User: The target is a sigma factor from Eubacterium callanderi, possibly just one domain of it.

Target sequence: MKDERYKLVEKWVQKAQEGDQKAKEMLLLSFKPLMLSMVQKYVYNPSDYEDAGQDACCAFLESVRDFDPEASVYFHVFIRLRL

Starting minibinder: SLEKALDFFSGKLTAKILDKIFRKLAPYFTDEFNIDLAYILLKYLESQNEEEEDAEDYTFDDFISDLKEIAKKSEINKKIVDLFIEIIEEN

Predicted structure:
């Protein structure tokens, strides 16, 4: 049941690792709510919010780059450890 | 550059509306909700990608139906999803 959902995510993560810029953009948009939730948990000063958002975006893309589909964890578990 | 990433969809208003919704409602979303949402968003974006020929037919109505299934997981999810859909339908 859950495997199909996470296989789709891993498909597009692999495409992004191969350099597909559209794949990167699709993943960023799809996971933006998670990134915003993390930013809002840890950013007190609204003037720091934009910088923290950029940092979260970079960390997300680094996680996409570093993800190993052969690992025993799903992508969403992996990014939670890294963010 | 993140703003440029959000502009690649022909419906700039749709991506902009999603961003507005996410910023308004993100404090109330749980990590589980955000991950479930990410999956159906990605599936919808795949269906809108003209270059992806092996993508499933996944309509906007299908997306709304799946969003409503996520709502059934809790009363909190239901309230969030109802507001989410209300904002989408107003735009």
């Amino acid at each position: 049941m859950k495997d199909e959902r996470y296989k789709l995510v891993e498909k597009w993560v692999q495409k992004a690792q191969e350099g597909d810029q559209k794949a990167k953009e699709m993943l960023l948009l799809s996971f933006k709510p998670l990134m915003l939730s993390m930013v809002q948990k840890y950013v007190y000063n609204p003037s720091d919010y934009e910088d923290a958002g950029q940092d979260a975006c970079c960390a997300f893309l680094e996680s996409v780059r570093d993800f190993d589909p052969e690992a025993s964890v799903y992508f969403h578990v992996f990014i939670r450890l890294r963010l | 550059s993140l703003e440029k990433a959000l502009d690649f969809f022909s419906g700039k208003l749709t991506a902009k509306i999603l961003d507005k919704i996410f910023r308004k409602l993100a404090p109330y979303f749980t990590d589980e909700f955000n991950i479930d949402l990410a999956y159906i968003l990605l599936k919808y974006l795949e269906s809108q990608n003209e270059e992806e020929e092996d993508a499933e037919d996944y309509t906007f109505d299908d997306f709304i139906s799946d969003l409503k299934e996520i709502a059934k997981k809790s009363e909190i999810n239901k309230k969030i999803v109802d507001l989410f859909i209300e904002i989408i339908e107003e735009n």

All structures and binding outcomes here are computed predictions, and none has been measured experimentally.

What does the binder variant Phe22Asn/Ala38Glu/Glu51Asp/Glu52Ala do?

Model: Phe22 packs against the target's Lys32, Pro33 and Leu36, and Ala38 against its Ser30 and Phe31. Glu52 reaches target Lys11, Trp12 and Lys15, while Glu51 has no lasting partner. Predicted binding is about unchanged, so the starting design remains the baseline. Asn22 keeps only Leu36 and Ala52 only Trp12, but new salt bridges, from Glu38 to target Arg80 and Asp51 to target Lys22, may compensate.

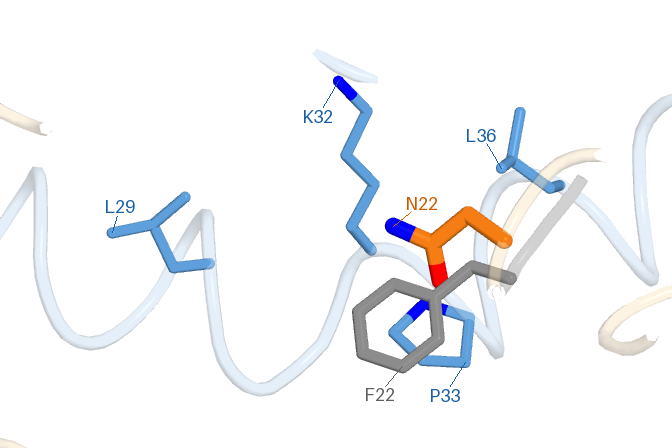
Phe22Asn beside target Leu29, Lys32, Pro33 and Leu36, with the old side chain gray, the new one orange and target residues blue. Each close-up shows one of several predicted models, with close polar atoms joined by dashes; some don't hold up in repeat predictions, and the text doesn't count them.

User: What about Asp19Tyr/Phe22Trp/Arg23Lys/Ile35Met?

Model: Asp19 forms a salt bridge with the target's Lys32, Arg23 puts a like charge near that lysine, and Ile35 touches target His76. The calculation has no real preference, and the baseline stays. Trp22 keeps the phenylalanine's partners and Met35 adds target Phe31. Tyr19 and Lys23 make no stable contact, so losing an attraction may offset relieving a repulsion.

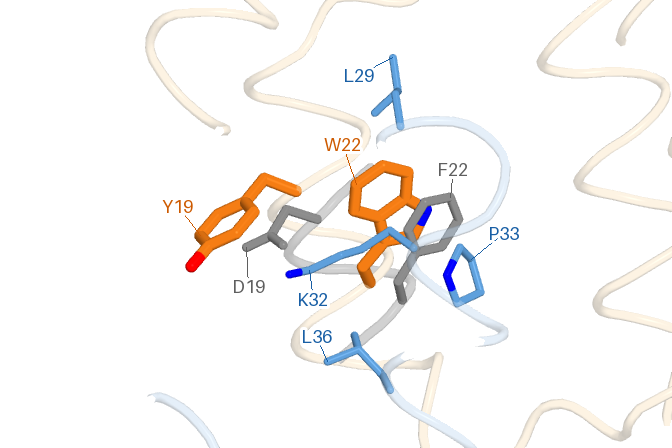
Phe22Trp and Asp19Tyr near target Leu29, Lys32, Pro33 and Leu36.

User: And Ala5Ser/Arg23Tyr/Ile35Met/Asn49Asp?

Model: Ala5 has no steady contact and Asn49 only grazes the target, while Arg23 sits near its Lys32 and Ile35 on its His76. This variant is predicted to bind better and becomes the baseline. Tyr23 packs against target Lys32 and Leu36, Met35 adds Phe31, and the binder's Asp49 and Glu51 both pair with target Lys22. Better charge matching around the two lysines probably helps, though no replacement is isolated.

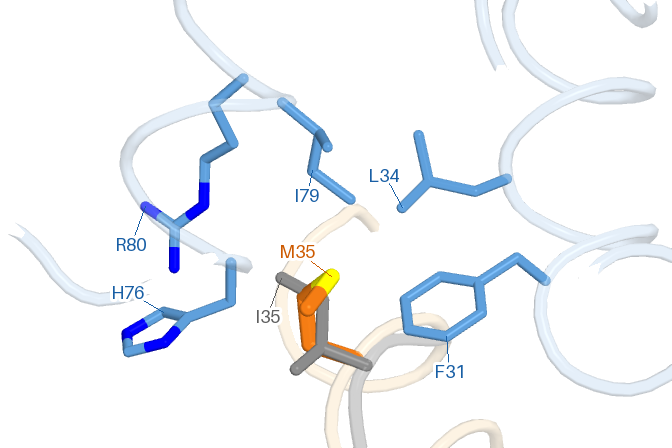
Ile35Met among target Phe31, Leu34, His76, Ile79 and Arg80.

User: How does Leu2Gln/Leu6Lys/Phe22Lys/Glu51Tyr fare?

Model: Both leucines, in the binder's first helix, rest on target Glu25. Phe22 covers target Lys32 and Pro33, and Glu51 pairs with target Lys22. The modelled interaction gets weaker, and the variant is dropped. The binder shifts, its new lysine at 22 touches target Leu36 instead, and the other three positions let go. Any of these losses could contribute.

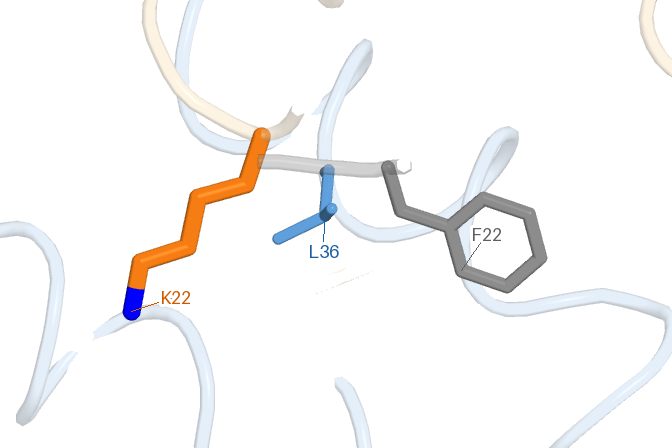
Phe22Lys near target Leu36, with the old binder overlaid on the new pose.

User: What happens with Asp19Glu/Phe22Lys/Ala26Lys/Glu51Asp?

Model: In the second helix, Asp19 and Phe22 meet the target's Lys32, and Ala26 its Leu36. Glu51 pairs with its Lys22. The calculation disfavors this set. Asp51 preserves its salt bridge, but the binder moves, Glu19 loses its partner, and both new lysines merely brush target Gln40. Added positive charge probably suits the Lys32 neighborhood poorly.

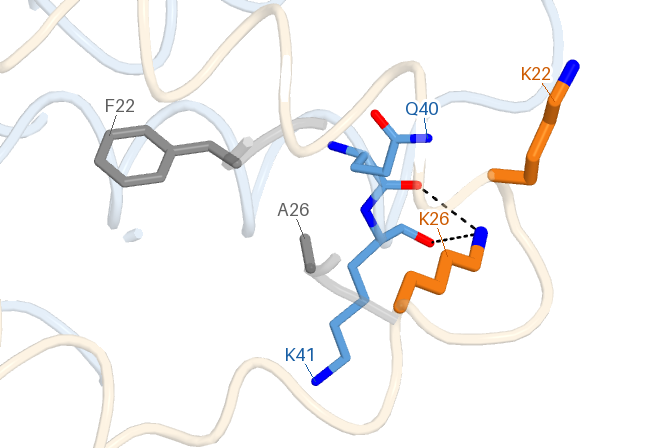
Phe22Lys and Ala26Lys near target Gln40 and Lys41, with the old binder overlaid on the new pose.

User: What about Glu3Met/Phe29Ile/Tyr39Phe/Glu46Gln?

Model: Glu3 has no partner, Phe29 lies on target Pro33, and Tyr39 on target Arg5. Glu46 forms a salt bridge with the target's Lys11 and a hydrogen bond with its Trp12. The variant is predicted to bind worse and is set aside. Phe39 still packs, but Ile29 leaves Pro33, and Gln46 offers Lys11 a hydrogen bond without a complementary charge. Either loss could matter.

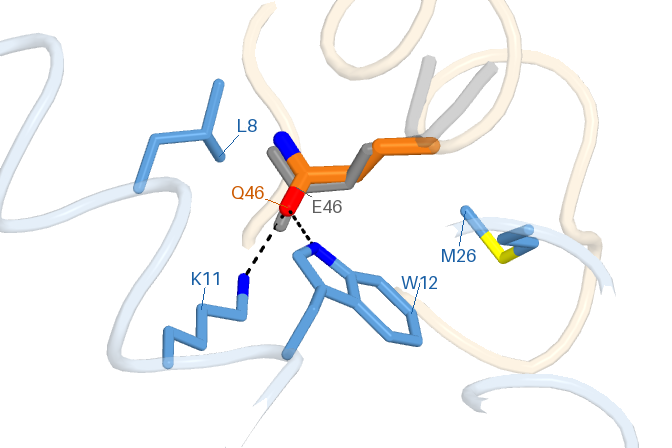
Glu46Gln beside target Leu8, Lys11, Trp12 and Met26.

User: What does Phe22Lys do alone?

Model: It removes the ring lying on target Lys32 and Pro33. The modelled interaction weakens, so the baseline holds. The binder shifts, the lysine ends up against target Gln40, and Asp19 loses its salt bridge to Lys32. Since asparagine was tolerated here in an earlier combination, a positive charge beside Lys32 seems a likelier cause than the missing ring alone.

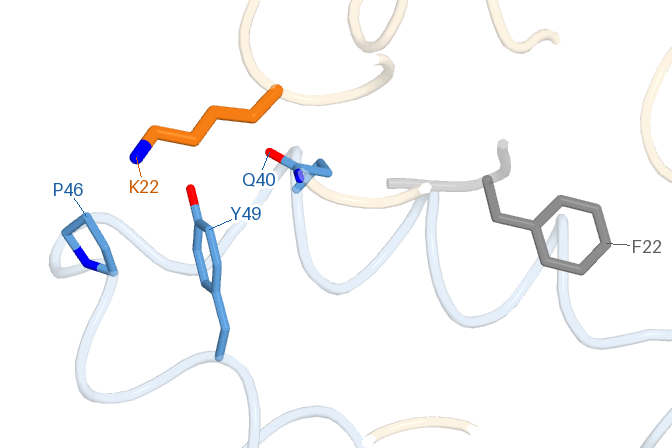
Phe22Lys near target Gln40, Pro46 and Tyr49, with the old binder overlaid on the new pose.

User: And Phe9Leu alone?

Model: Phe9, in a binder loop, only grazes target Leu29. The replacement is favored by the calculation and joins the baseline. Leu9 makes equally little contact, so its own interactions don't explain the gain. Elsewhere, the binder's Asn34 gains a hydrogen bond to the backbone of target Pro33 and its Leu37 packs on that proline, suggesting a subtle reseating.

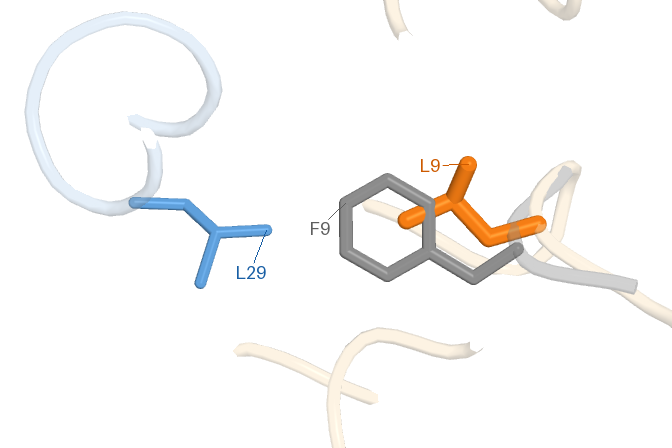
Phe9Leu beside target Leu29.

User: What comes of Asp7Ser/Phe29Met/Asn34Met/Leu45Ile?

Model: Asp7 has no partner, Phe29 touches target Pro33, and Leu45 touches target Met26 and Leu29. Asn34 lies on the target's Pro33 and Leu34, hydrogen bonding to Ser37 and the proline's backbone. The modelled interaction gets stronger, and all four are carried forward. Met29 and Ile45 keep the same partners, while Met34 packs across Pro33, Leu34 and Ser37. A flexible nonpolar chain plausibly suits this largely hydrophobic patch, though the credit cannot be divided.

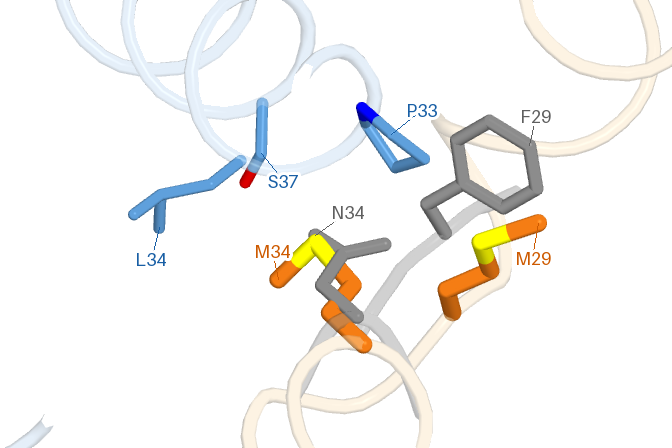
Asn34Met and Phe29Met against target Pro33, Leu34 and Ser37.

User: How about Tyr23Gln/Met34His/Ile45Leu/Asp49Asn?

Model: Tyr23 covers the target's Lys32 and Leu36, Met34 its Pro33 patch, and Ile45 its Met26 and Leu29. Asp49 pairs with its Lys22. This variant is predicted to bind much worse and is discarded. Leu45 keeps its contacts, but Gln23 hardly reaches the target, His34 loses target Ser37, and Asn49 gives up the salt bridge. The losses probably add up.

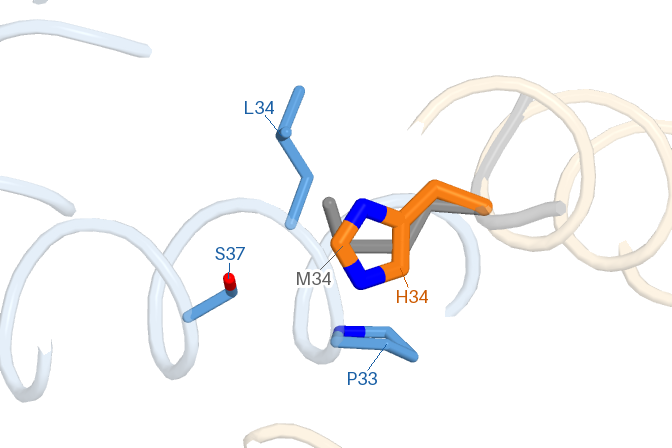
Met34His beside target Pro33, Leu34 and Ser37.

User: What does Phe8Trp/Pro27His/Ala38Tyr/Glu52Trp do?

Model: Phe8 touches the target's Lys22, Pro27 its Gln40, and Ala38 its Ser30 and Phe31. Glu52 bridges to its Lys11 and Lys22. The calculation strongly disfavors the variant, leaving the baseline in place. All four new residues make contacts, with Tyr38 also reaching target Val9 and His76. However, Trp52 cannot form salt bridges, and the binder's Tyr23 loses both partners. The extra bulk may disturb the fit.

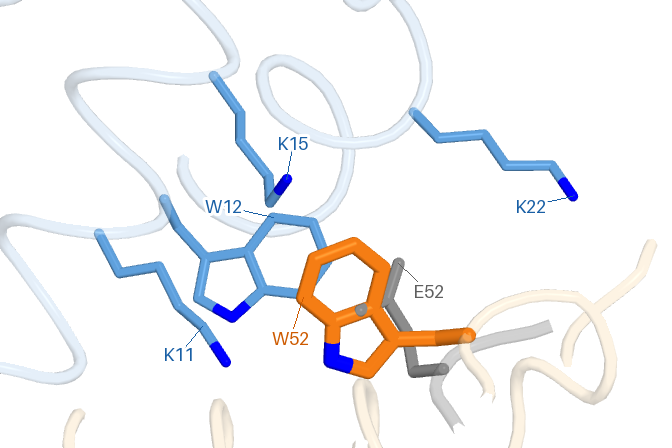
Glu52Trp among target Lys11, Trp12, Lys15 and Lys22.

User: And Met35Gln/Asp49Pro/Glu51Tyr/Glu52Leu?

Model: Met35 packs against target Phe31, Leu34 and His76. The three acidic loop residues all pair with target Lys22, and Glu52 also with Lys11. The modelled interaction becomes far weaker, so none is kept. Gln35 retains only His76, and Pro49 and Leu52 lose contact. Tyr51 packs on target Trp12, Lys22 and Met26, but that probably cannot replace the loop's lost charge.

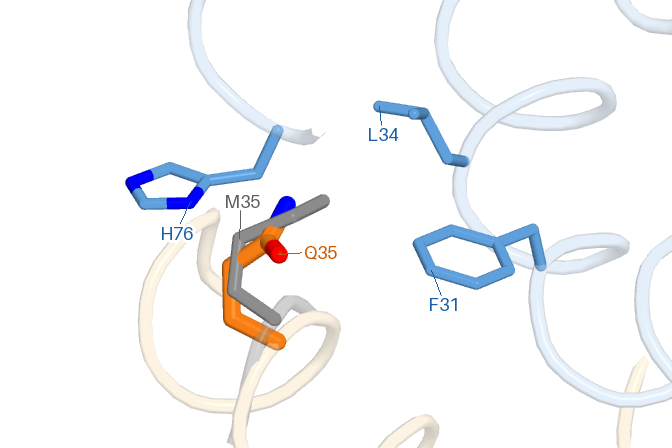
Met35Gln beside target Phe31, Leu34 and His76.

User: What about Met34Ile/Met35Ile/Ile45Val/Asp57Glu?

Model: The methionines span the target's Phe31, Pro33, Leu34, Ser37 and His76. Ile45 meets its Met26 and Leu29, and Asp57 has no partner. The variant is predicted to bind about equally, and the baseline stands. Ile34 keeps Pro33 and Leu34, Ile35 keeps His76, and Val45 keeps Met26. Staying nonpolar may count for more here than the reach of each chain.

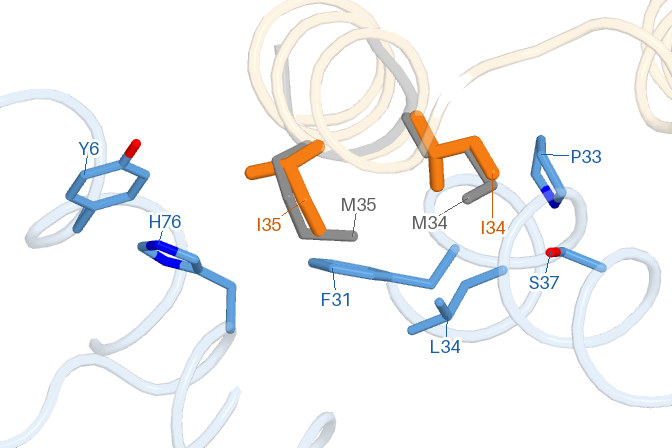
Met34Ile and Met35Ile near target Tyr6, Phe31, Pro33, Leu34, Ser37 and His76.

User: How does Leu2Phe/Ala15Val/Tyr23His/Glu52Asp compare?

Model: Leu2 rests on the target's Glu25, Ala15 grazes its Leu29, Tyr23 covers its Lys32 and Leu36, and Glu52 pairs with its Lys11 and Lys22. The modelled interaction barely changes, so the baseline is retained. His23 keeps only Leu36 and Asp52 only Lys11. Phe2 adds target Leu28 and Leu29, which may balance those losses.

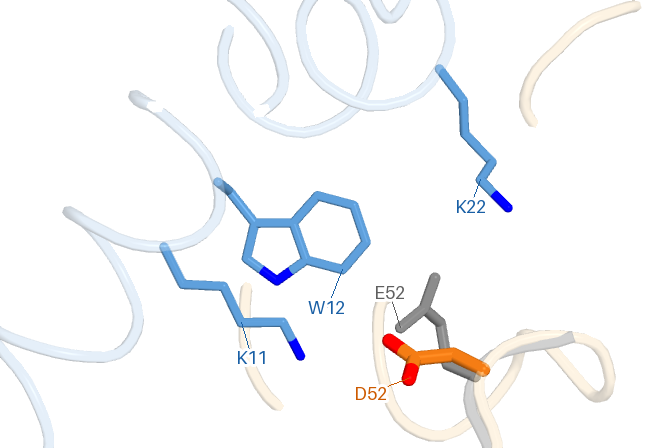
Glu52Asp near target Lys11, Trp12 and Lys22.

User: What does Leu42Val do alone?

Model: Leu42, in the third helix, sits among target Leu8, Val9, Trp12 and Met26. The calculation rates the two about level, and leucine stays. Valine misses Val9 but keeps the rest, so this hydrophobic site appears to accept a shorter chain.

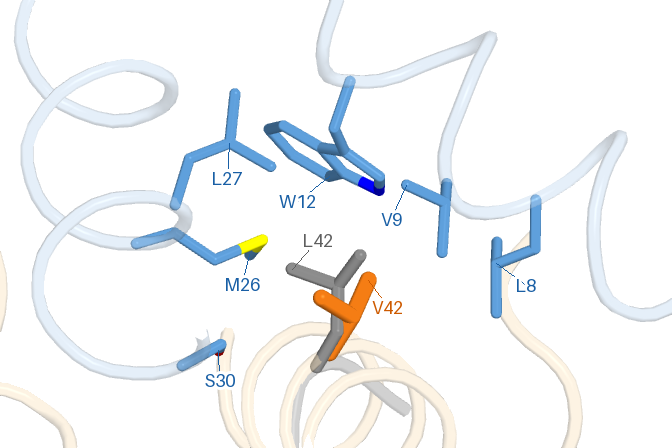
Leu42Val among target Leu8, Val9, Trp12, Met26, Leu27 and Ser30.

User: What happens with Met34Glu/Ala38Pro/Glu46Gly/Glu52Lys?

Model: Met34 lies on the target's Pro33 patch, Ala38 meets its Ser30 and Phe31, and both glutamates engage its Lys11 and Trp12. Predicted binding is far worse, and the baseline is unchanged. Glu34 gains salt bridges to target Lys41 and Arg80 but leaves Pro33, while Gly46 and Lys52 abandon Lys11 and Trp12. Proline and glycine also tend to destabilize helices, which may compound the damage.

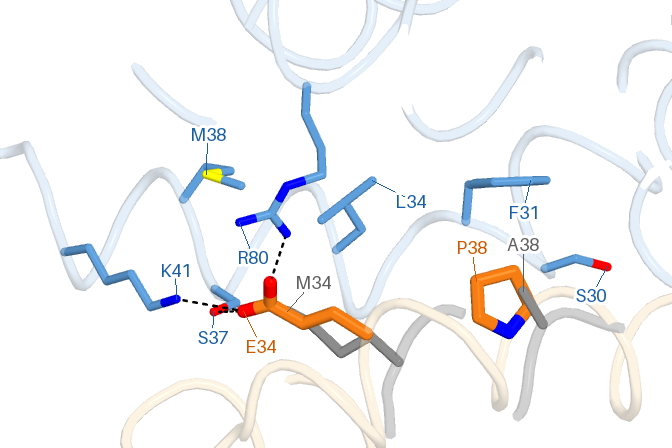
Met34Glu and Ala38Pro near target Ser30, Phe31, Leu34, Ser37, Met38, Lys41 and Arg80.

User: And Phe8Trp/Tyr23His/Asp36Ser/Leu41Lys?

Model: Phe8 touches the target's Lys22, Tyr23 its Lys32 and Leu36, and Leu41 its Ser30. Asp36 pairs with its Arg5. The variant is heavily disfavored by the calculation and is not adopted. Trp8 loses contact, His23 moves to target Gln40 and Tyr49, and Ser36 trades the salt bridge for a hydrogen bond. Lys41 of the binder hydrogen bonds to the backbone of target Leu29, but its charge may be costly in such nonpolar surroundings.

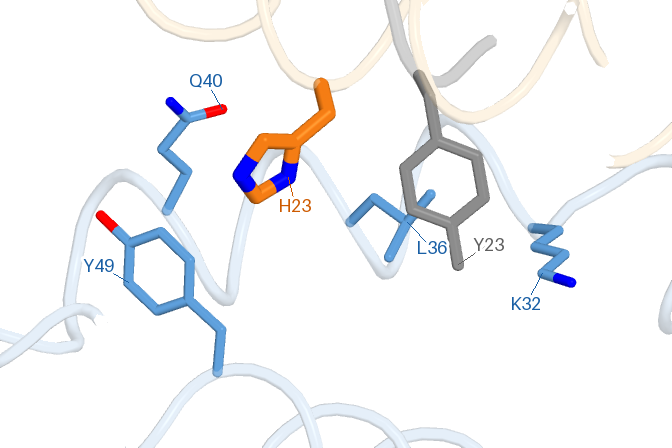
Tyr23His near target Lys32, Leu36, Gln40 and Tyr49.

User: Which design comes out best overall?

Model: The baseline carrying Ala5Ser/Asp7Ser/Phe9Leu/Arg23Tyr/Phe29Met/Asn34Met/Ile35Met/Leu45Ile/Asn49Asp. It is predicted to bind far better than the starting design, with a confidently modelled interface.

Final sequence: SLEKSLSFLSGKLTAKILDKIFYKLAPYMTDEFMMDLAYILLKYIESQDEEEEDAEDYTFDDFISDLKEIAKKSEINKKIVDLFIEIIEEN

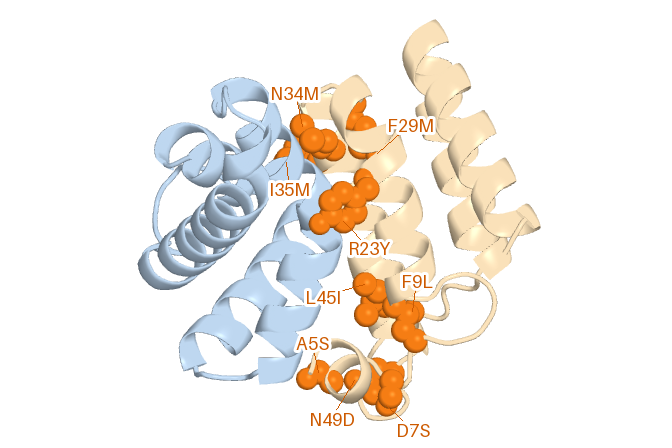
The final complex, with the target pale blue, the binder pale orange and side chains that differ from the start as orange spheres.

User: So what does this target want from a binder?

Model: The predictions favor a nonpolar center bordered by acidic residues. The binder's third helix carries much of the interface, with hydrophobic chains at 34, 35, 42 and 45 covering the target's Pro33, Leu34, Phe31, Trp12 and Met26, and Ala38 and Leu41 meeting its Ser30. Modestly shorter chains are tolerated at 34, 35, 42 and 45. On the second helix, aromatic rings at 22 and 23 suit the target's Lys32, Pro33 and Leu36.

Around that center, Asp19 pairs with the target's Lys32, Asp31 with its Lys41 and Arg80, and Asp36 with its Arg5. Glu46 and the acidic loop at 49, 51 and 52 serve its Lys11 and Lys22.

The clearest thing to avoid is lysine at binder position 22. Combined replacements also argue against stripping the loop's negative charge, introducing polar residues at 34, 35 or 41, and putting tyrosine or proline at 38, although those effects are not isolated.